Design review: an antibody Fv against a DUF3800 domain-containing protein from Propionibacteriales

The target is a DUF3800 domain-containing protein from Propionibacteriales, and the binder is an antibody Fv, a heavy and a light variable domain, each numbered sequentially from its first residue.

Target sequence: MSTHIYVDETKAKGYLVAAAIGSYDQLRIAKRELDGLLLPGQRSLHMKDEKESRKRAIADTIVRFQSLELRVALYDAGRIGTERDRRVRCFRALLDDVPRDVQTRVLFDRDETLLSWDRQTLLDLTSTGDLRDRISYAHVTRHQEPLLILPDAIAWCWAKGGHWRQRVRPIVSAVREI
Starting binder: VH: EVQLVESGGGLIQPGGSLRLSCAASGLTLSKLAISWVRQAPGKGLEWVSVIWSRGKTYYADSVKGRFTISRDNSKNTLYLQMNSLRAEDTAVYYCARRSRGLGSWGQGTLVTVSS VL: DIQMTQSPSSLSASVGDRVTITCQASQDIYNMLNWYQQKPGKAPKLLIYDADKLHTGVPSRFSGSGSGTDFTFTISSLQPEDIATYYCQQSVDNPLTFGQGTRLEIK

Folding the sequences together gives this model.
Amino acid sequence: MSTHIYVDETKAKGYLVAAAIGSYDQLRIAKRELDGLLLPGQRSLHMKDEKESRKRAIADTIVRFQSLELRVALYDAGRIGTERDRRVRCFRALLDDVPRDVQTRVLFDRDETLLSWDRQTLLDLTSTGDLRDRISYAHVTRHQEPLLILPDAIAWCWAKGGHWRQRVRPIVSAVREI
Amino acid sequence: EVQLVESGGGLIQPGGSLRLSCAASGLTLSKLAISWVRQAPGKGLEWVSVIWSRGKTYYADSVKGRFTISRDNSKNTLYLQMNSLRAEDTAVYYCARRSRGLGSWGQGTLVTVSS
Amino acid sequence: DIQMTQSPSSLSASVGDRVTITCQASQDIYNMLNWYQQKPGKAPKLLIYDADKLHTGVPSRFSGSGSGTDFTFTISSLQPEDIATYYCQQSVDNPLTFGQGTRLEIK
């Protein structure tokens, strides 16, 4: 069973990368439940664009995915270094945490301004034999991969703080200061 | 130069056992995922088994309980122990490095299971 | 198990023709779809991984596209050395499964 990791970042307070991790079968179940929250004509969920009541519904739905062994890890690079330095540190920590002995697919939220740099950076970071053989990665849009809502929503709630952070804390498996 | 060389194929009667080897050079098997893939004469490709770098194994249902994948890191060699062989196990058996796709293949060794 | 269905099962084309082979998965496999070439008496060779990425050393006339359940493999200008059987393969879940193959011949 392959492992899938959905990655998004927020810059609201320093630099935070969120990685939502689950198995192929469990994420298919999660997708069906999240698709139930789509409004008519809506192709994908994006936390920033939702009314507060819908933000709560999305967050609560994702927290229930603990029963599917879905988890979210957070990588906090703070404010040290350039934005690209922070991004590299977060990506290295994320890649170090990738499960062994399983095929892993890592999906990054596509940013056209960073795409060339990201591709070279990930090539460099995955050049060692074990990672190169068991990890594939791609940069995708929210319409291509609606499950990007997973790291999006958790990163949003965590950065917002207060009751939002408390609400999502049960699905946050780790917070790593980088 | 990456090379994978299979050996140990041959003619065996139903119910028999056979051990295939895949010797690797230019690769360190303990750091890689390696699969067995087979192809019956005139037929398509069928995945058989994989062993991952830390030793986790997976099998196709058609061989589970009868076949065992293993490796000897000191000899840099992959094995497939095949027990309770059946006529439908007749195939060319390949070992292949599992990376982004099955990127390196051996030349194959023929196993024929026939009375 | 995830079933992979290739179309067509065989085809003939002339040198220089554009050749297209399709592959359909029984469920969403994202972009985790590979293409292989196998010449008679030889082991398969990986051509394309993750739907659209060329394996090292593969000529640029080979390409792939698609995601989800529907995938396409294209040879932009058929060459004589491209006579082979072509297989698609999903890598999202064990057991890894292959299409039944497409045998390509030159007219």

Every structure and every effect described here was computed from modelled interfaces; none was measured in an experiment.

The starting binder is the first current lead, and the first candidate changes it by Y30T in the light chain. Y30T is predicted to render the binder far less potent than the current lead, which stays in place. Light Tyr30 sits in CDR-L1, where its ring rests against the target's His4, Tyr24 and Arg105. With Thr30 the model finds no dependable placement for the residue. A likely reason is size: threonine is much smaller and has no aromatic ring to cover those three residues.

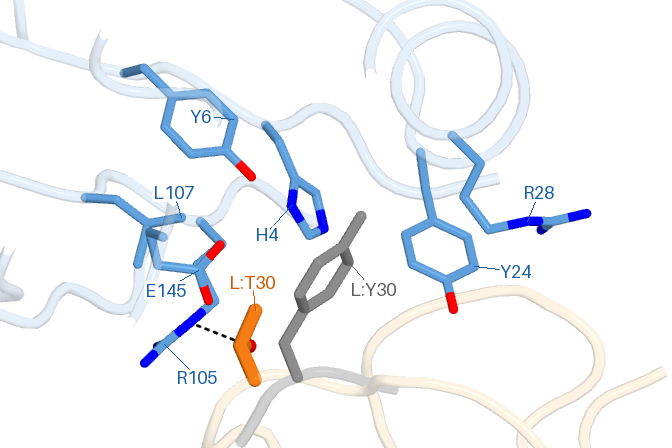
Light Y30T, with the old side chain in gray, the new one in orange and target residues including His4, Tyr24 and Arg105 in blue. In every panel, a dashed line is a polar contact in that particular model; the description keeps to bonds found in a majority of the models.

The next candidate carries D93W in the light chain. The binder bearing D93W is predicted to engage the target far less tightly than the current lead does, so the lead is unchanged. Light Asp93, in CDR-L3, lies against the target's Met1 and Tyr24, with the like charge of Asp25 close by. Trp93 would remove that charge clash, yet its modelled position cannot be trusted. The indole may simply be too bulky for a place that holds a small acidic side chain.

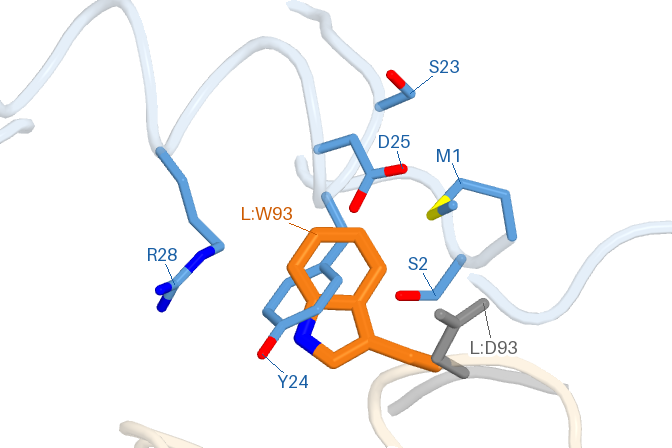
Light D93W laid onto the earlier design's pose, near target residues Met1, Ser2, Tyr24 and Asp25.

Next comes a double mutation, heavy S99R + light Q27Y. Of the two, the better predicted binder is the current lead, by a wide margin, and it is kept. Heavy Ser99, in CDR-H3, sits against the target's Asp133, while light Gln27, in CDR-L1, hydrogen-bonds to Tyr24. Neither replacement is placed reliably. Arginine's positive charge ought to suit Asp133, so its length may be the difficulty at position 99, but the pair cannot show which mutation does the damage.

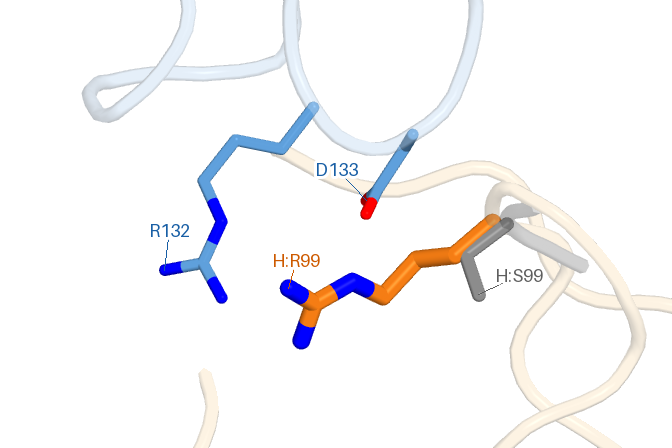
Heavy S99R, drawn with target residues Arg132 and Asp133.

The following candidate is R100K in the heavy chain. The R100K change is predicted to help binding, and the variant becomes the current lead. In CDR-H3, the Arg100 side chain hydrogen-bonds to the backbone of the target's Ile135. Lys100 gives up that bond and rests against Ser136 instead. At the same time, heavy Arg97 is no longer noted as crowding the like-charged Arg132. That relief may contribute, but the contacts do not clearly explain the gain.

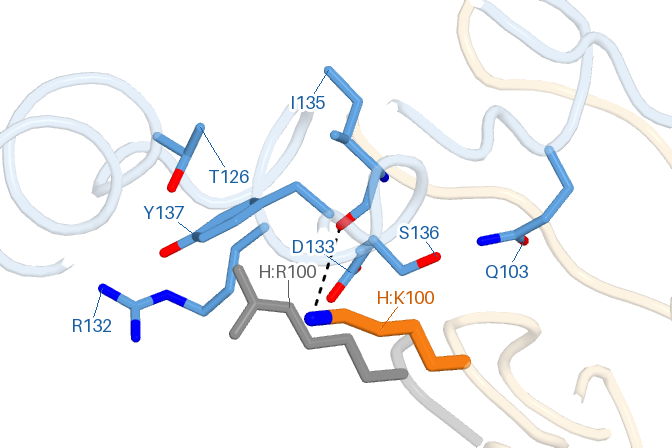
Heavy R100K, drawn with target residues including Arg132, Ile135 and Ser136.

On that lead, the next candidate introduces M32F in the light chain. M32F is predicted to render the binder more potent than the current lead, and it is carried forward. Light Met32, in CDR-L1, touches only the target's Arg105. Phe32 keeps that contact and adds Leu107, Ser136, Tyr137 and Ala138. Elsewhere, heavy Ser53 and Gly55 gain hydrogen bonds to Asp101, while heavy Lys100 loses Ser136 and light Tyr30 loses His4 and Tyr24. The broad aromatic face of phenylalanine probably suits this mixed patch better than methionine's slim chain.

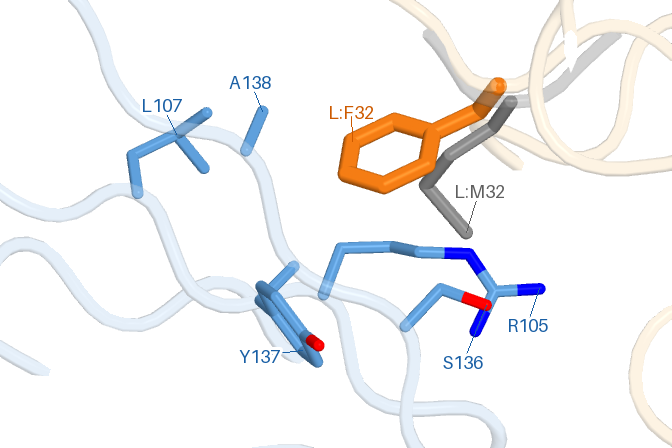
Light M32F, with the old binder laid onto the new pose, beside target residues Arg105, Leu107, Ser136, Tyr137 and Ala138.

The next candidate pairs two light-chain mutations, F32P + N94E. The binder bearing F32P + N94E is predicted to engage the target far less tightly than the current lead does, and the lead holds. Phe32 has the wide set of contacts just described, whereas Asn94, in CDR-L3, only grazes the target's Met1 and Ser2. Neither Pro32 nor Glu94 has a trustworthy modelled position. Losing the aromatic ring at position 32 is a plausible cause, but the two mutations are not separated.

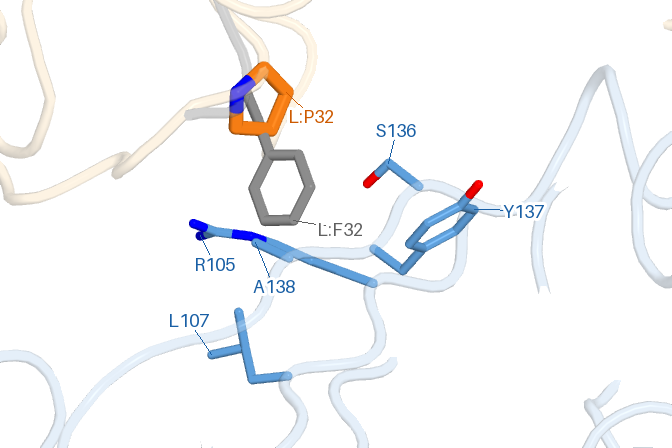
Light F32P, drawn with target residues Arg105, Leu107, Ser136, Tyr137 and Ala138.

Position 94 returns alone in the next candidate, as N94W in the light chain. Of the two, the better predicted binder is the current lead, which is retained. Trp94 does gain contact, lying against the target's Met1, Ser2 and Gln103 where Asn94 made only light contact. However, heavy Arg98 now comes near Arg105, which carries the same charge. That repulsion may outweigh the added surface.

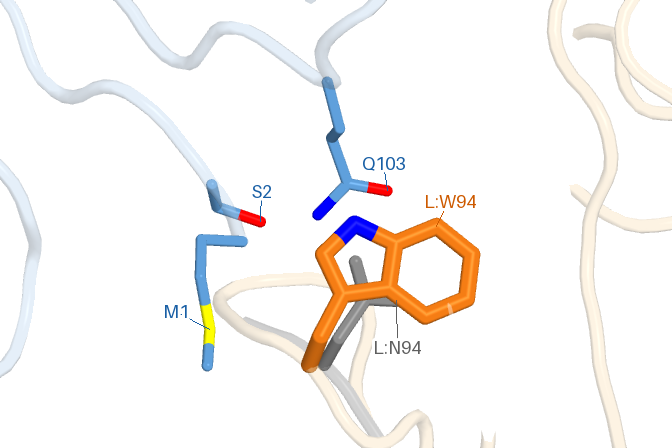
Light N94W, drawn with target residues Met1, Ser2 and Gln103.

The next candidate is K56V in the heavy chain. The K56V change is predicted to hurt binding badly, and the current lead stays. Heavy Lys56, in CDR-H2, lies against the target's Asp101 and also hydrogen-bonds to it through its backbone. Val56 still touches Asp101, but that bond is gone, as is the one from the backbone of heavy Gly55. A new contact between light Asn31 and Ala138 does not make up for this. Valine also removes a positive charge beside an acidic residue, which likely adds to the loss.

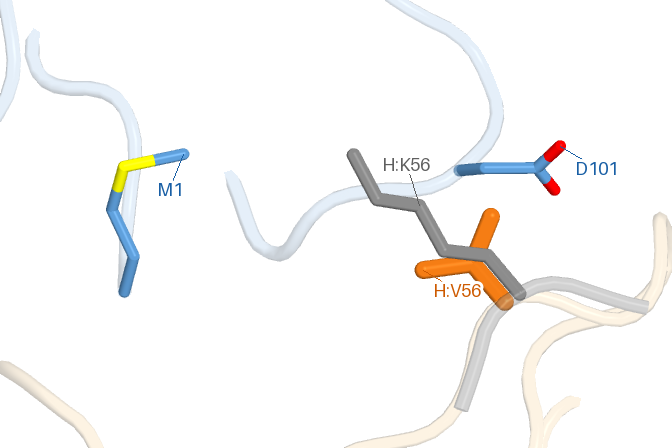
Heavy K56V, drawn with target residues Met1 and Asp101.

Next is D93S in the light chain. D93S is predicted to render the binder less potent than the current lead, and it is not adopted. In this lead, the Asp93 side chain hydrogen-bonds to the target's Ser2, including its backbone, and also rests against Tyr24. Ser93 keeps only Tyr24. It does remove the like charge facing Asp25, so the lost hydrogen bonds probably matter more than that relief.

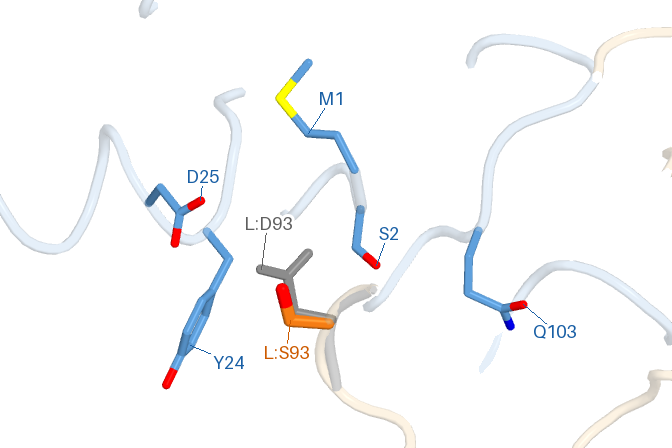
Light D93S, drawn with target residues including Ser2, Tyr24 and Asp25.

The next candidate combines heavy G55T + light L96F. The binder bearing G55T + L96F is predicted to engage the target far less tightly than the current lead does, so the lead is unchanged. Gly55, in CDR-H2, hydrogen-bonds through its backbone to the target's Asp101; Thr55 merely brushes that residue. In CDR-L3, Leu96 has slight contact with Gln103, and Phe96 has equally slight contact with Ser2 and Arg105. Heavy Trp52 and Ser53 also lose their contacts with Asp101, and heavy Arg98 nears Arg105. Heavy Tyr58 gains a hydrogen bond to the backbone of Met1. The weakened hold on Asp101 is the likeliest reason, though neither mutation can be blamed alone.

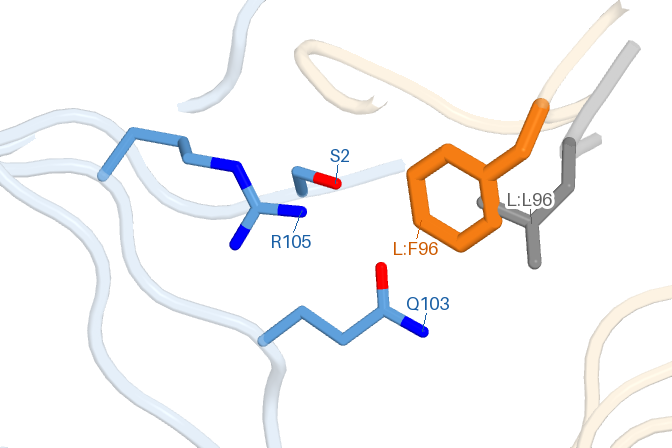
Light L96F, drawn with target residues Ser2, Gln103 and Arg105.

Another pair follows, heavy W52F + light S91V. Of the two, the much better predicted binder is the current lead, and it remains. Trp52, in CDR-H2, covers the target's Asp101, Val102, Gln103 and Arg134; the smaller Phe52 no longer reaches Arg134. In CDR-L3, the backbone of Ser91 hydrogen-bonds to Gln103 and Arg105, and that of Val91 only to Arg105. Heavy Ser53, Gly55 and Lys56 each lose a hydrogen bond to Asp101, and heavy Arg98 again approaches Arg105. Reduced aromatic cover at position 52 may start this, but the pair leaves the cause open.

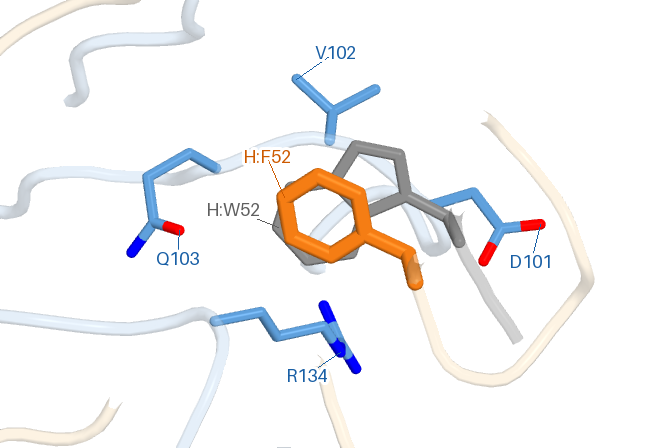
Heavy W52F, drawn with target residues Asp101, Val102, Gln103 and Arg134.

The next candidate brings back S99R in the heavy chain with a different partner, as heavy S99R + light D50Q. The S99R + D50Q change is predicted to hurt binding severely, and the current lead is kept. Ser99 still sits against the target's Asp133, while light Asp50, in CDR-L2, has only faint contact with Ser136. Neither Arg99 nor Gln50 is placed with any certainty. The result fits the idea that Arg99 is too large here, although the mutation has again been tried only in company.

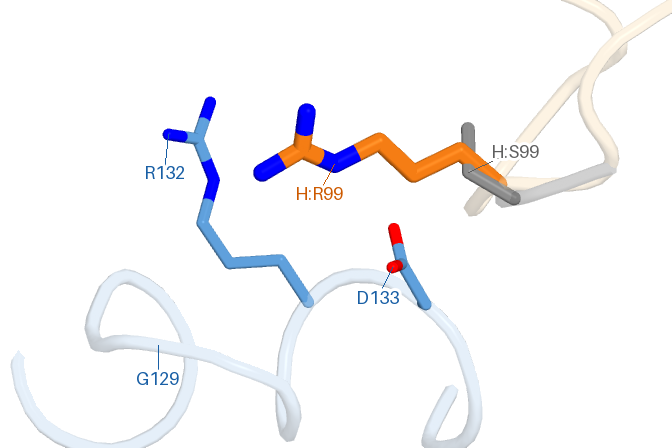
Heavy S99R, here from the pair with light D50Q, drawn with target residues Gly129, Arg132 and Asp133.

Next is L32S in the heavy chain. L32S is predicted to render the binder about as potent as the current lead, and the lead is not replaced. Heavy Leu32, in CDR-H1, makes only marginal contact with the target's Asp133, and so does Ser32. With so little contact at stake, a small effect is reasonable. The contacts do not explain why losing both hydrogen bonds from heavy Ser53 to Asp101 carries no visible cost.

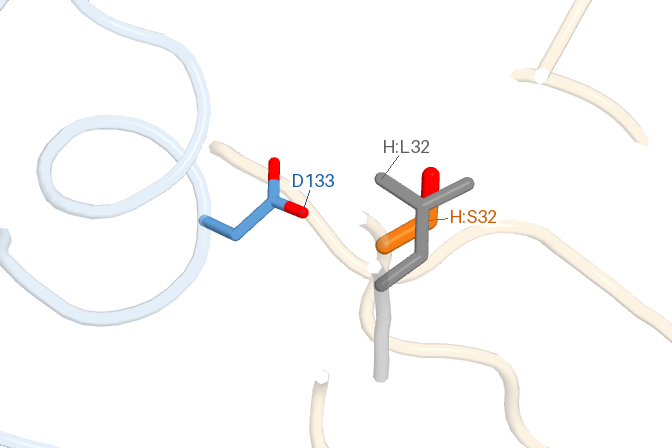
Heavy L32S, drawn with target residue Asp133.

The next candidate joins heavy K100R + light L96W. The binder bearing K100R + L96W is predicted to engage the target more tightly than the current lead does, and it takes over as lead. Lys100 has only slight contact with the target's Arg132. The Arg100 side chain hydrogen-bonds to Thr126 and to the backbone of Arg132 and Ile135, and it also lies against Arg132. In CDR-L3, Leu96 has little contact with Gln103, whereas Trp96 hydrogen-bonds to it. Heavy Ser99 and light Val92 gain hydrogen bonds too, while heavy Ser53 loses one to Asp101. The added polar contacts probably help, but the two mutations' shares are unknown.

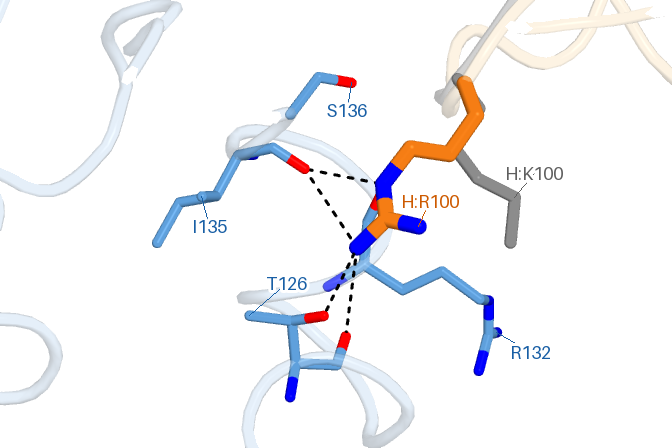
Heavy K100R, drawn with target residues Thr126, Arg132, Ile135 and Ser136.

This candidate is the best of the series, and it is predicted to bind far better than the starting binder. Because heavy position 100 is arginine again, it differs from the start only by light M32F + L96W.

Final binder: VH: EVQLVESGGGLIQPGGSLRLSCAASGLTLSKLAISWVRQAPGKGLEWVSVIWSRGKTYYADSVKGRFTISRDNSKNTLYLQMNSLRAEDTAVYYCARRSRGLGSWGQGTLVTVSS VL: DIQMTQSPSSLSASVGDRVTITCQASQDIYNFLNWYQQKPGKAPKLLIYDADKLHTGVPSRFSGSGSGTDFTFTISSLQPEDIATYYCQQSVDNPWTFGQGTRLEIK

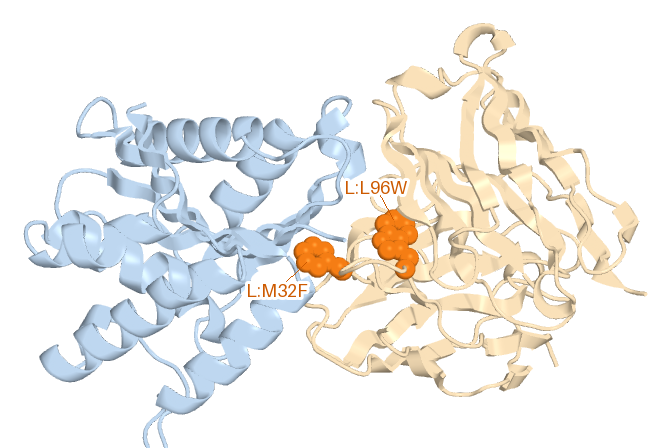
The whole final complex, with the target in pale blue, the binder in pale orange and the side chains that differ from the start as orange spheres.

For this target, the predictions favor an aromatic light-chain CDR-L1. Tyr30 should stay, and Phe32 is preferred over methionine for covering Arg105, Leu107, Ser136 and Tyr137. In CDR-L3, Asp93 is worth keeping for Ser2, since both tryptophan and serine fare worse there. Asn94 is better left alone than made tryptophan. Trp96 looks promising through Gln103, but it has been tried only alongside heavy K100R.

In the heavy chain, the predictions favor holding Asp101 with CDR-H2. Lys56 is the clearest case, as valine alone costs a great deal. Trp52 and Gly55 also look worth keeping, though each was changed only within a pair. In CDR-H3, a small Ser99 beside Asp133 seems preferable to arginine, with the same caution. Position 100 wants a positive charge, but whether lysine or arginine is better appears to depend on the rest of the binder. Position 32 tolerates serine and offers little to gain.

The things to avoid are bulk at light position 93, loss of the contacts with Asp101, and arrangements that bring heavy Arg98 up against Arg105. That last feature appears in three weaker candidates, but it is not shown to be the cause.